A minibinder against a Nocardioides zinc ribbon domain-containing protein

The starting design is a helical minibinder of 71 residues that rests its second helix against a largely helical surface of its target, a zinc ribbon domain-containing protein from Nocardioides. All structures and binding effects described here come from computation, not experiment.

Target sequence: MTDREVWAEAAYKILGGVAGNYHAVVEYSQLGDEIQALSGVTTTRPVRSWIGSTLELVADRCVTEGIPPLTALVVRKDTGMVGETYDVVLTAIGADLIPDVMQREKHAAQSRLQCYQWANAEGLPPDGGRAALAPRLAASTARHAKLNPAPAKVCPKCNMALLPTGVCDSCY

Starting binder sequence: NPSPEELALAAIARIEAVPDEKLRARVFRVEYRDAFASEKGRELLSPELRAEAERRYRAEMRRSGLKPLNQ

Here is the predicted structure of the unmutated complex.
């Protein structure tokens, strides 16, 4: 097996594990470290130079096996949102690429929900849960929703379980 | 060519060598579900190996505080 194939197998297992906890995500650099730790195959190359091609194999495998795109669980540290590597998911399912960052993240949030449902994730509500946007995006959306209130049983804004009061800690 | 049992043991050994407890536990959950608790695992692996894998898996879940993926 090539290094790329070994890394993709490790990534698949790691992301399958992340899917097992409702709202869990992993950052690109952390995933790169975990891939190397699990596989025992290391590199001095920066993660950005090899993670995309590795995640392409993961996305293709998810399509082949009929499971949700685990790649959606990988987010940027600085934004908490999927990066341009999410394009491998769209390509694998035959969808048009989504140039708008916010629309791409909305698509990815729906994909993450599918992953948690598929995995019967710990913490997944009995009604199947709701898509949750990245925390920074969720905070911006929450500010808009606060100015235009709507009834919400579940926080529409972020990856976190609601407090008993209906308030999310990472939102306003 | 490694046997199914040799492959399964090697996968667990690789996972158990991971020092990071969170990573180890999360990946062990997936490996256990897919390789041991699956229909394929019941066909390919001896009852003794499957029982030992379950013991190690449940110990890992207790140590980590994660819940098993399937029941």
């Amino acid at each position: 097996m090539t290094d790329r194939e070994v890394w993709a197998e490790a990534a698949y297992k790691i992301l399958g594990g992340v899917a097992g906890n409702y709202h869990a995500v992993v950052e690109y650099s952390q995933l790169g470290d975990e891939i190397q730790a699990l596989s025992g195959v290391t590199t001095t190359r920066p993660v950005r130079s090899w993670i995309g091609s590795t995640l392409e194999l993961v996305a293709d495998r998810c399509v082949t096996e009929g499971i949700p795109p685990l790649t959606a669980l990988v987010v940027r540290k600085d934004t908490g949102m999927v990066g341009e590597t999410y394009d491998v998911v769209l390509t694998a399912i035959g969808a048009d690429l989504i140039p708008d960052v916010m629309q791409r993240e909305k698509h990815a949030a729906q994909s993450r929900l599918q992953c948690y449902q598929w995995a019967n994730a710990e913490g997944l509500p009995p009604d199947g849960g709701r898509a949750a946007l990245a925390p920074r995006l969720a905070a911006s959306t929450a500010r808009h929703a606060k100015l235009n209130p709507a009834p919400a049983k579940v926080c529409p804004k972020c990856n976190m379980a609601l407090l008993p009061t209906g308030v999310c800690d990472s939102c306003y | 060519n490694p046997s199914p049992e040799e492959l399964a043991l090697a996968a667990i050994a690789r996972i158990e060598a991971v020092p990071d407890e969170k990573l180890r536990a999360r990946v062990f959950r997936v490996e256990y579900r897919d390789a041991f608790a699956s229909e394929k695992g019941r066909e390919l692996l001896s009852p003794e190996l499957r029982a030992e894998a379950e013991r190690r898996y449940r110990a890992e879940m207790r140590r980590s505080g994660l819940k098993p993926l399937n029941q």

The binder's Leu23 and Val27, with Val18 from the preceding loop, cover a patch formed by target Ile14, Glu34 and Leu38. Binder Arg26 and Val30 lie against target Gly17 and Gly16 respectively, while Arg29 hydrogen-bonds to the target's Gly17 backbone and to Asn21. Binder Glu31 forms a salt bridge with target Lys13, which Val27 also touches. In the binder's loops, Asp20 sits near the like charge of target Glu34, and Lys67, in the C-terminal tail, leans on target Glu122.

Each step mutates the baseline, meaning the best binder so far. The first changes arginine 29 to glutamine, and predicted binding is far weaker. With the arginine, the second helix has hydrogen bonds to target Gly17 and Asn21; with glutamine, the binder cannot be placed reliably. Glutamine can also donate hydrogen bonds, so its shorter reach or missing charge may be the difficulty.

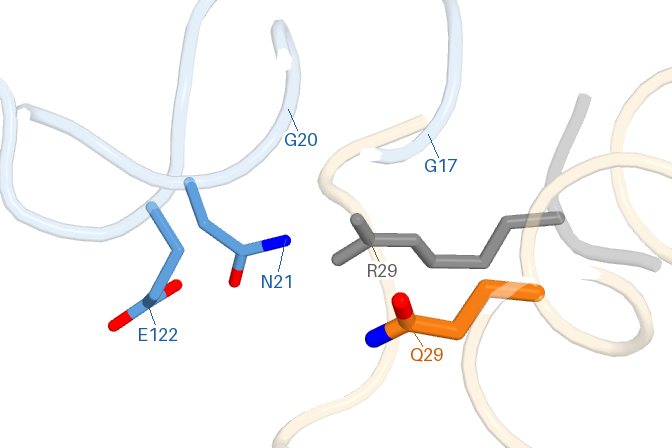
Arginine 29 to glutamine near target Gly17, Gly20, Asn21 and Glu122, with the old side chain gray, the new one orange and target residues blue. Here and below, any dashes link polar atoms that lie close in one sampled model; a bond that most other predictions lack is treated as absent in the text.

Mutating arginine 14 to isoleucine, in the first helix, is predicted to impair binding. The arginine grazes target Leu38, Ser39 and Gly40, whereas isoleucine brushes only Leu38. A target helix ends here, and its free backbone carbonyls may suit a long, positive side chain better than a branched hydrocarbon.

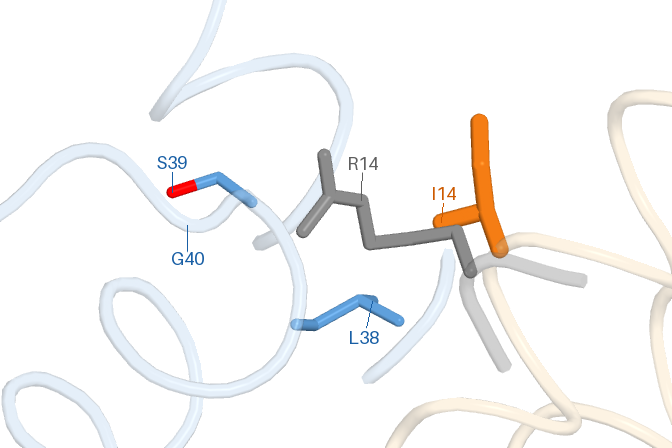
Arginine 14 to isoleucine, beside target Leu38, Ser39 and Gly40.

Changing arginine 14 to methionine also ranks worse. Methionine makes glancing contact with target Lys13 and Leu38 but no longer reaches Ser39 or Gly40. Flexibility alone apparently cannot replace the polar tip, and the starting design remains the baseline.

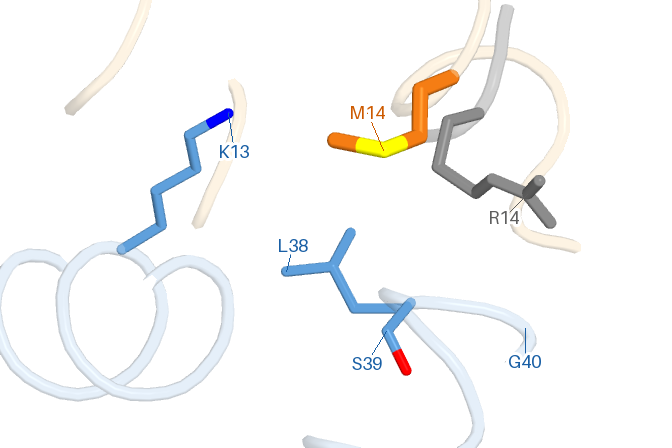
Arginine 14 to methionine, with target Lys13, Leu38, Ser39 and Gly40.

The next step takes valine 30 to alanine in the second helix, and predicted affinity rises. Valine presses on target Gly16, while alanine only skims Lys13, Gly16 and Gly17. Around it, binder Arg33 gains a hydrogen bond to the target's Gly16 backbone, and Arg29 trades the Gly17 backbone for that of Gly20 and adds a salt bridge to target Glu122. Binder Val27 loses its packing against target Lys13. The smaller side chain plausibly lets the neighboring arginines settle onto this glycine-rich surface. Ala30 joins the baseline.

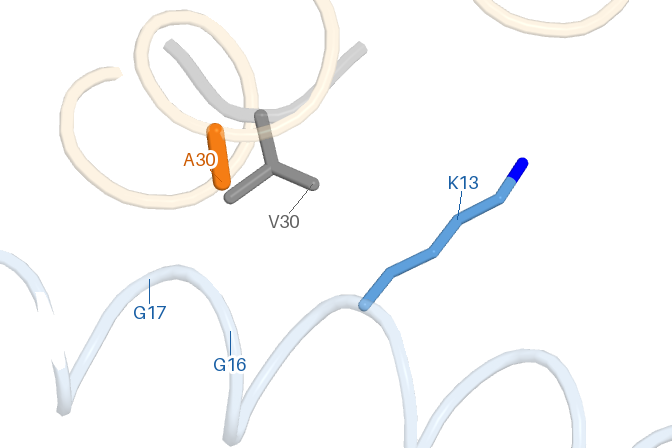
Valine 30 to alanine, facing target Lys13, Gly16 and Gly17.

Turning arginine 33 to phenylalanine gives a much poorer predicted binder. From the second helix, the arginine bonds to the target's Gly16 backbone and lies against Trp118 and Ala119. Phenylalanine keeps no lasting contact. Its ring cannot donate that hydrogen bond and seems unable to take over the packing.

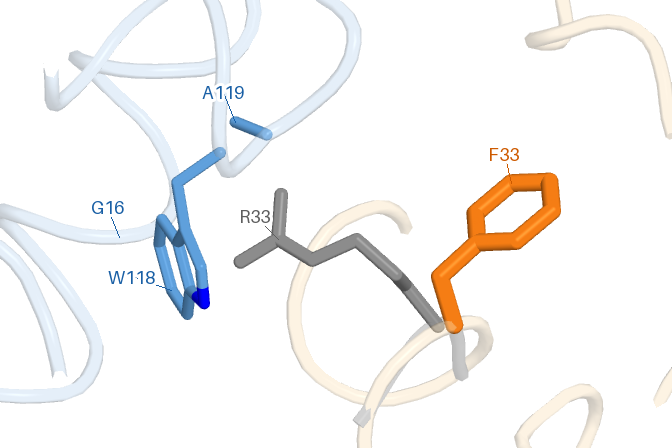
Arginine 33 to phenylalanine, with target Gly16, Trp118 and Ala119.

Three mutations come together, arginine 14 to serine, leucine 66 to aspartate and lysine 67 to leucine, and the design ranks far worse. Arg14 rests on target Leu38 in this baseline, but serine scarcely reaches it. In the tail, position 66 loses its light touch on target Asn21 and Glu122, and position 67 leaves Glu122. Binder Arg29 also lets go of target Gly20 and Asn21, although Arg26 gains contact with target Val18. A more negative tail may be unwelcome near Glu122, but no one mutation can be blamed.

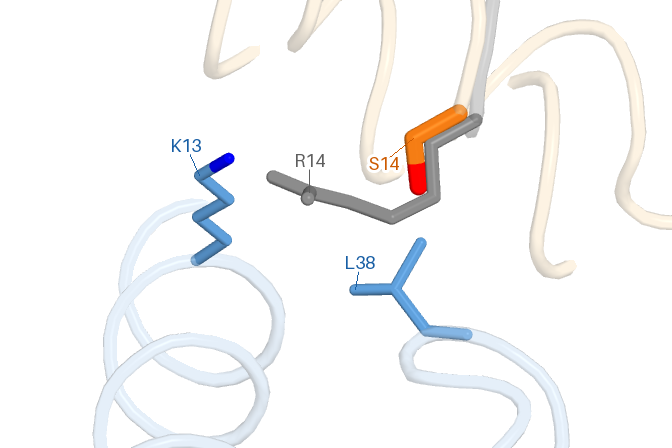
Arginine 14 to serine, near target Lys13 and Leu38.

With lysine 67 to tyrosine alone, predicted affinity falls. Both side chains lie against target Glu122, so the contacts do not explain the difference. Losing a positive charge near that carboxylate is one possible cause.

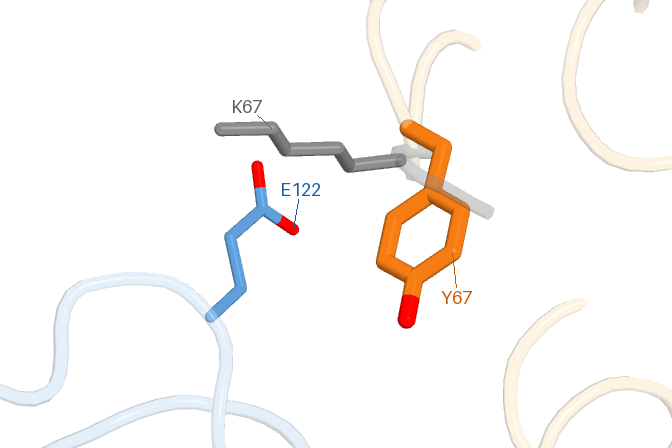
Lysine 67 to tyrosine, beside target Glu122.

Mutating arginine 29 to threonine is predicted to impair binding greatly. The arginine lies on target Gly20, hydrogen-bonds to its backbone and to Asn21, and pairs with Glu122. Threonine holds none of these. Binder Lys67 also comes away from target Glu122, while Arg14 gains packing on target Ser39. As with glutamine, a shorter, neutral side chain seems unable to span the site.

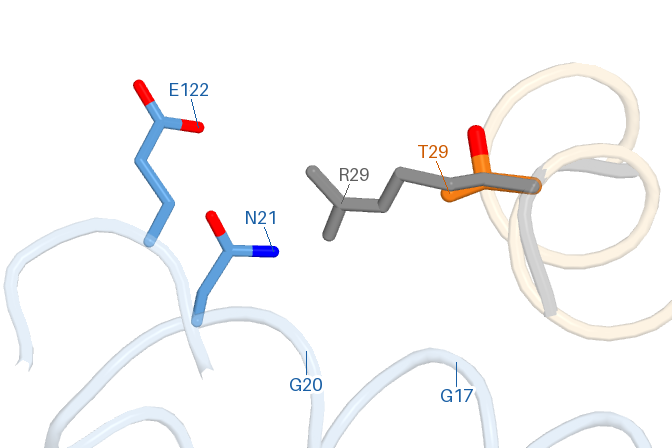
Arginine 29 to threonine, with target Gly17, Gly20, Asn21 and Glu122.

A step combining leucine 23 to phenylalanine, valine 27 to alanine and arginine 33 to methionine makes predicted binding far weaker. In the baseline, Leu23 and Val27 share target Ile14 and touch Glu34 and Leu38 respectively, while Arg33 holds the Gly16 backbone. The variant finds no dependable docking arrangement. It reshapes the hydrophobic face of the second helix and removes a hydrogen-bond donor, and either could matter.

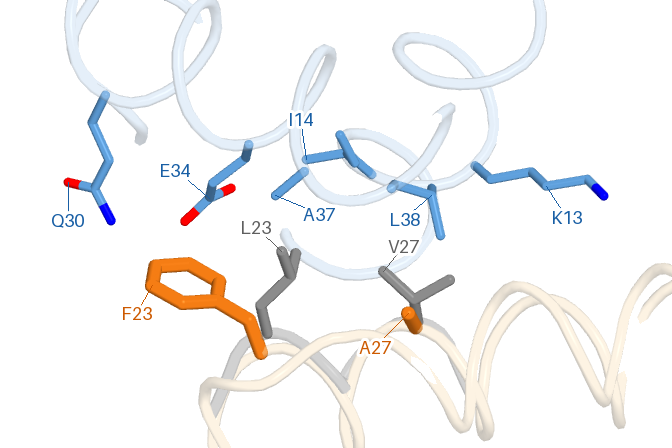
Leucine 23 to phenylalanine and valine 27 to alanine, overlaid on the earlier pose near target Ile14, Glu34 and Leu38.

Arginine 14 to phenylalanine, arginine 33 to tyrosine and aspartate 34 to alanine together rank far worse. The original residues respectively meet target Leu38, engage Gly16, Trp118 and Ala119, and graze Trp118. The variant's placement is too uncertain to assign contacts. The earlier phenylalanine result makes position 33 a suspect, though this step does not isolate it.

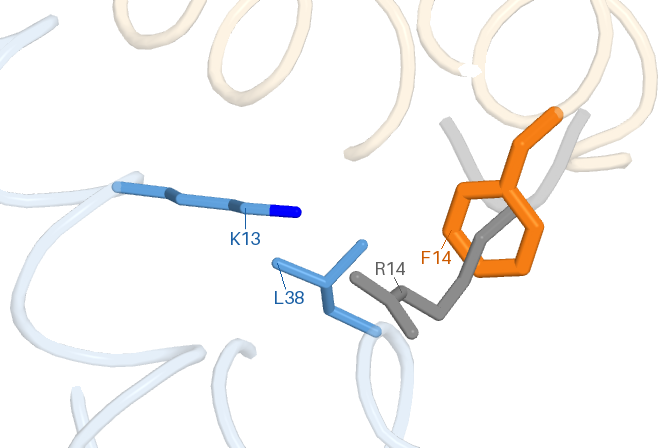
Arginine 14 to phenylalanine, with target Lys13 and Leu38.

Changing leucine 66 to methionine in the tail is predicted to improve binding. Leucine lightly touches target Asn21 and Glu122, whereas methionine has no persistent target contact. Elsewhere, binder Arg26 gains packing against target Val18. The local contacts do not account for the benefit, which may be indirect. Met66 is carried forward with Ala30.

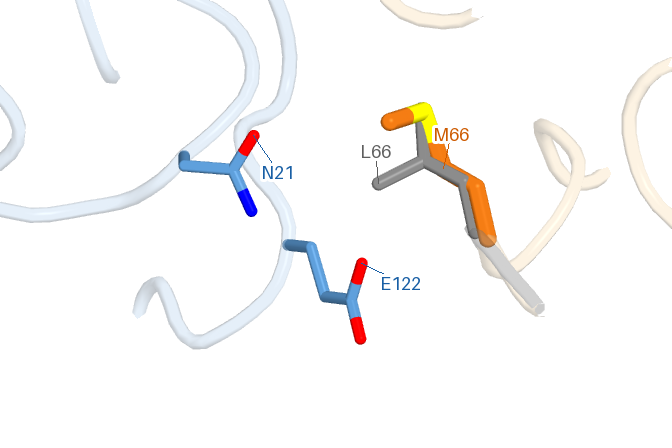
Leucine 66 to methionine, near target Asn21 and Glu122.

Glutamate 21 to leucine, alanine 35 to threonine and arginine 58 to glutamate, made together, yield a better predicted binder. The first two lie in the second helix and the third in the fourth, and none holds a target contact before or after. The gains appear in the tail: binder Leu69 settles on target Gly20, and Asn70 lies against target Asn120 with a hydrogen bond between their backbones. The mutations may alter how the tail is presented, but their contributions cannot be separated. All three enter the baseline.

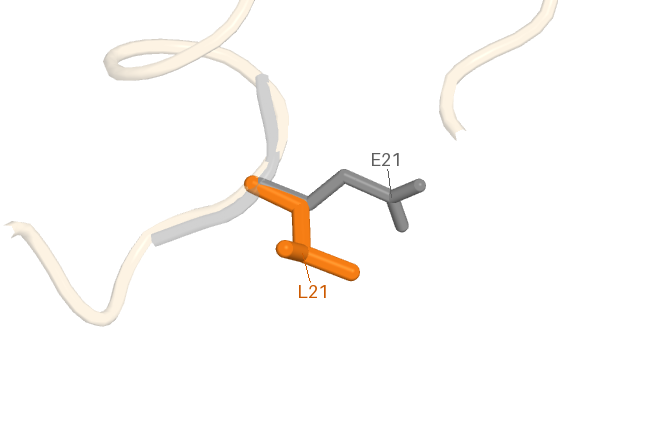
Glutamate 21 to leucine, with no target residue near enough to draw.

When the step is alanine 30 to tyrosine, predicted binding is weaker. Where alanine hardly meets the target, tyrosine spreads across its Tyr12, Lys13, Gly16 and Trp118. Binder Arg29 regains a salt bridge to target Glu122, absent from this baseline, and Glu31 adds packing on target Lys13. However, binder Arg33 leaves Trp118 and shifts its backbone bond from Gly16 to Ala119, and Asn70 loses its backbone bond to Asn120. The ring appears to gain its contacts by displacing more useful ones.

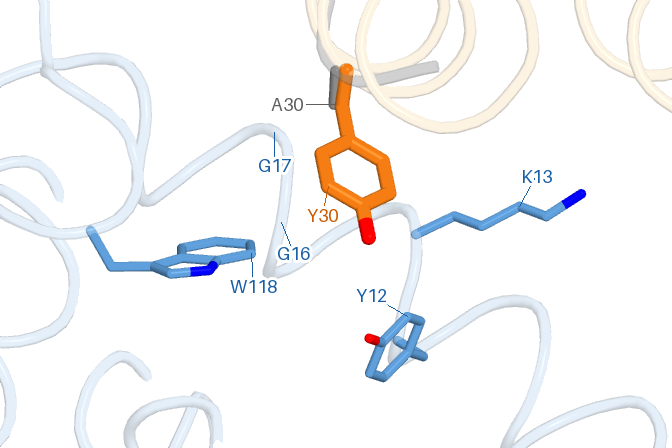
Alanine 30 to tyrosine, among target Tyr12, Lys13, Gly16, Gly17 and Trp118.

Proline 68 to aspartate, in the tail, ranks worse. Proline just brushes target Glu122, and aspartate has no regular partner. Binder Asn70 loses its packing and backbone bond with target Asn120, and Arg33 comes off target Ala119, although the salt bridge from Arg29 to Glu122 returns. Proline's rigidity may help position the tail, and a negative charge near Glu122 may also disturb it.

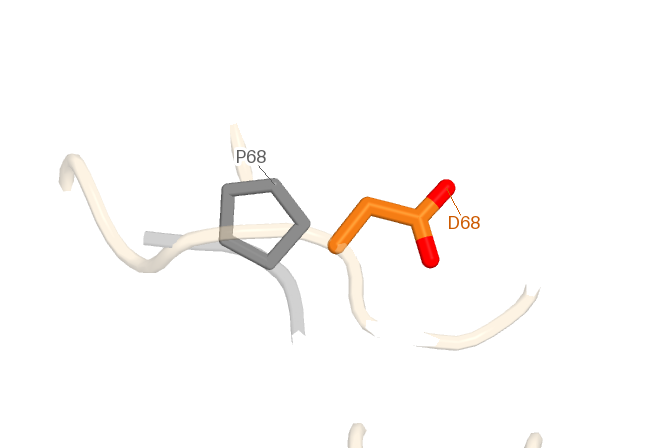
Proline 68 to aspartate, with no target residue within drawing range.

With arginine 26 to phenylalanine, methionine 66 to leucine and leucine 69 to arginine, predicted affinity falls sharply. Baseline Arg26 lies along target Gly17 and Val18 and forms a salt bridge with Glu34, Leu69 covers target Gly20, and Met66 has no stable contact. No trustworthy bound arrangement emerges for the variant. Phenylalanine cannot form the salt bridge, but the step also undoes an earlier gain and puts a charge at a packing position, so the cause is unresolved.

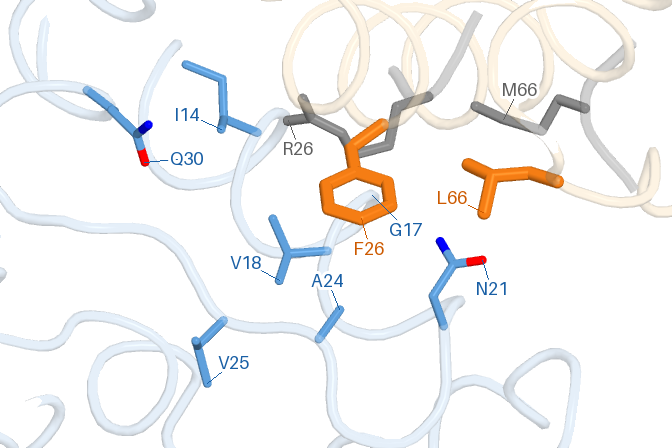
Arginine 26 to phenylalanine and methionine 66 to leucine, with target residues including Gly17, Val18 and Asn21.

Combining isoleucine 15 to lysine, arginine 33 to alanine and asparagine 70 to tyrosine produces a far poorer predicted binder. Ile15, in the first helix, only grazes target Leu38, but Arg33 bonds to the target backbone at Gly16, and Asn70 does so at Asn120, Ala121 and Leu124. The variant cannot be positioned with confidence. Disturbing two sets of backbone bonds is a plausible cause, though the lysine may contribute.

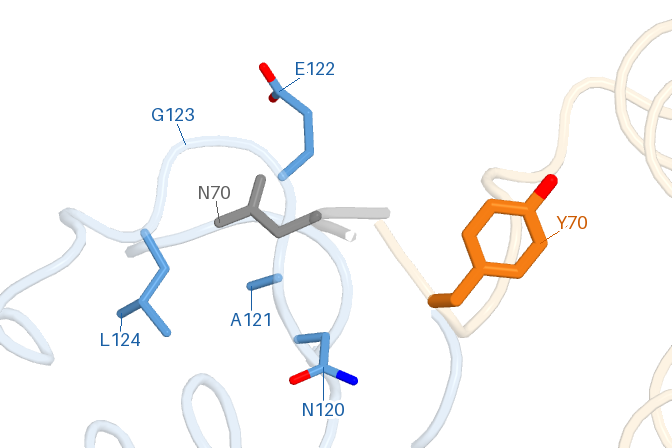
Asparagine 70 to tyrosine, overlaid on the earlier pose beside target Asn120 through Leu124.

Mutating arginine 33 to leucine leaves predicted binding far weaker. The arginine's hold on target Gly16, Trp118 and Ala119 gives way to a faint touch on Gly17, and the binder shifts. Its Ile15 now meets target Leu38 and its Leu23 meets target Asp33 and Ala37, while its Val18 leaves Leu38 and its Arg26 leaves target Gly17 and Val18. This suggests that Arg33 helps set the position of the whole helix.

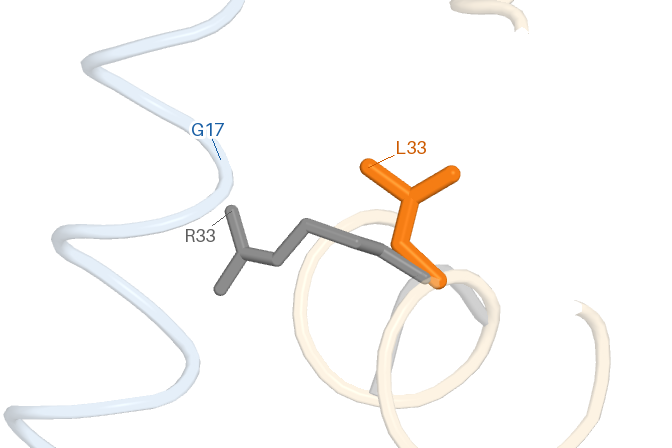
Arginine 33 to leucine near target Gly17, with the old binder overlaid on the new pose.

The best design overall carries glutamate 21 to leucine, valine 30 to alanine, alanine 35 to threonine, arginine 58 to glutamate and leucine 66 to methionine. It ranks far better than the start, and its interface is predicted with confidence.

Final binder sequence: NPSPEELALAAIARIEAVPDLKLRARVFRAEYRDTFASEKGRELLSPELRAEAERRYEAEMRRSGMKPLNQ

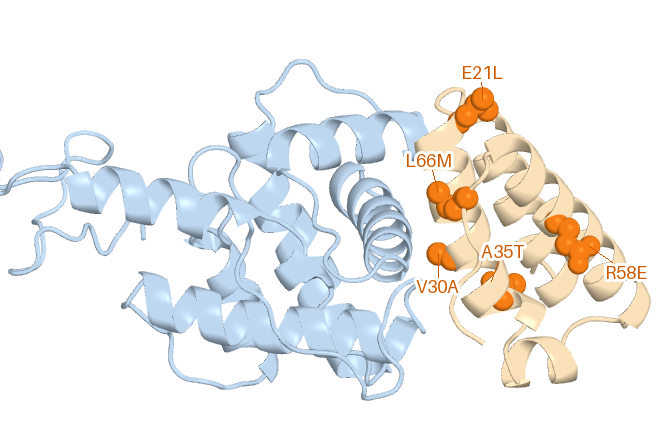
The whole final complex, with the target pale blue, the binder pale orange and side chains that differ from the start as orange spheres.

Against this target, the predictions favor long, positive side chains that reach exposed backbone. Binder Arg29, at target Gly20 and Asn21, and Arg33, at target Gly16, Trp118 and Ala119, have the clearest support, since every variant lacking either ranks far worse. Binder Arg14, which finally bonds to the backbone of target Leu38 and Ser39, is preferred over isoleucine or methionine. At position 30, opposite the target's glycines, alanine is favored over both valine and tyrosine.

The favored model also places the binder's aliphatic Val18, Leu23 and Val27 over the patch around target Ile14 and Leu38, and pairs binder Arg26 and Glu31 with target Glu34 and Lys13, though no single mutation tests these roles. In the tail, the predictions prefer Met66, Lys67 and Pro68, with Leu69 on target Gly20 and Asn70 bonded to the target loop beginning at Asn120. They disfavor shorter or hydrophobic replacements for the interface arginines, bulk at position 30, and probably acidic tail residues near target Glu122.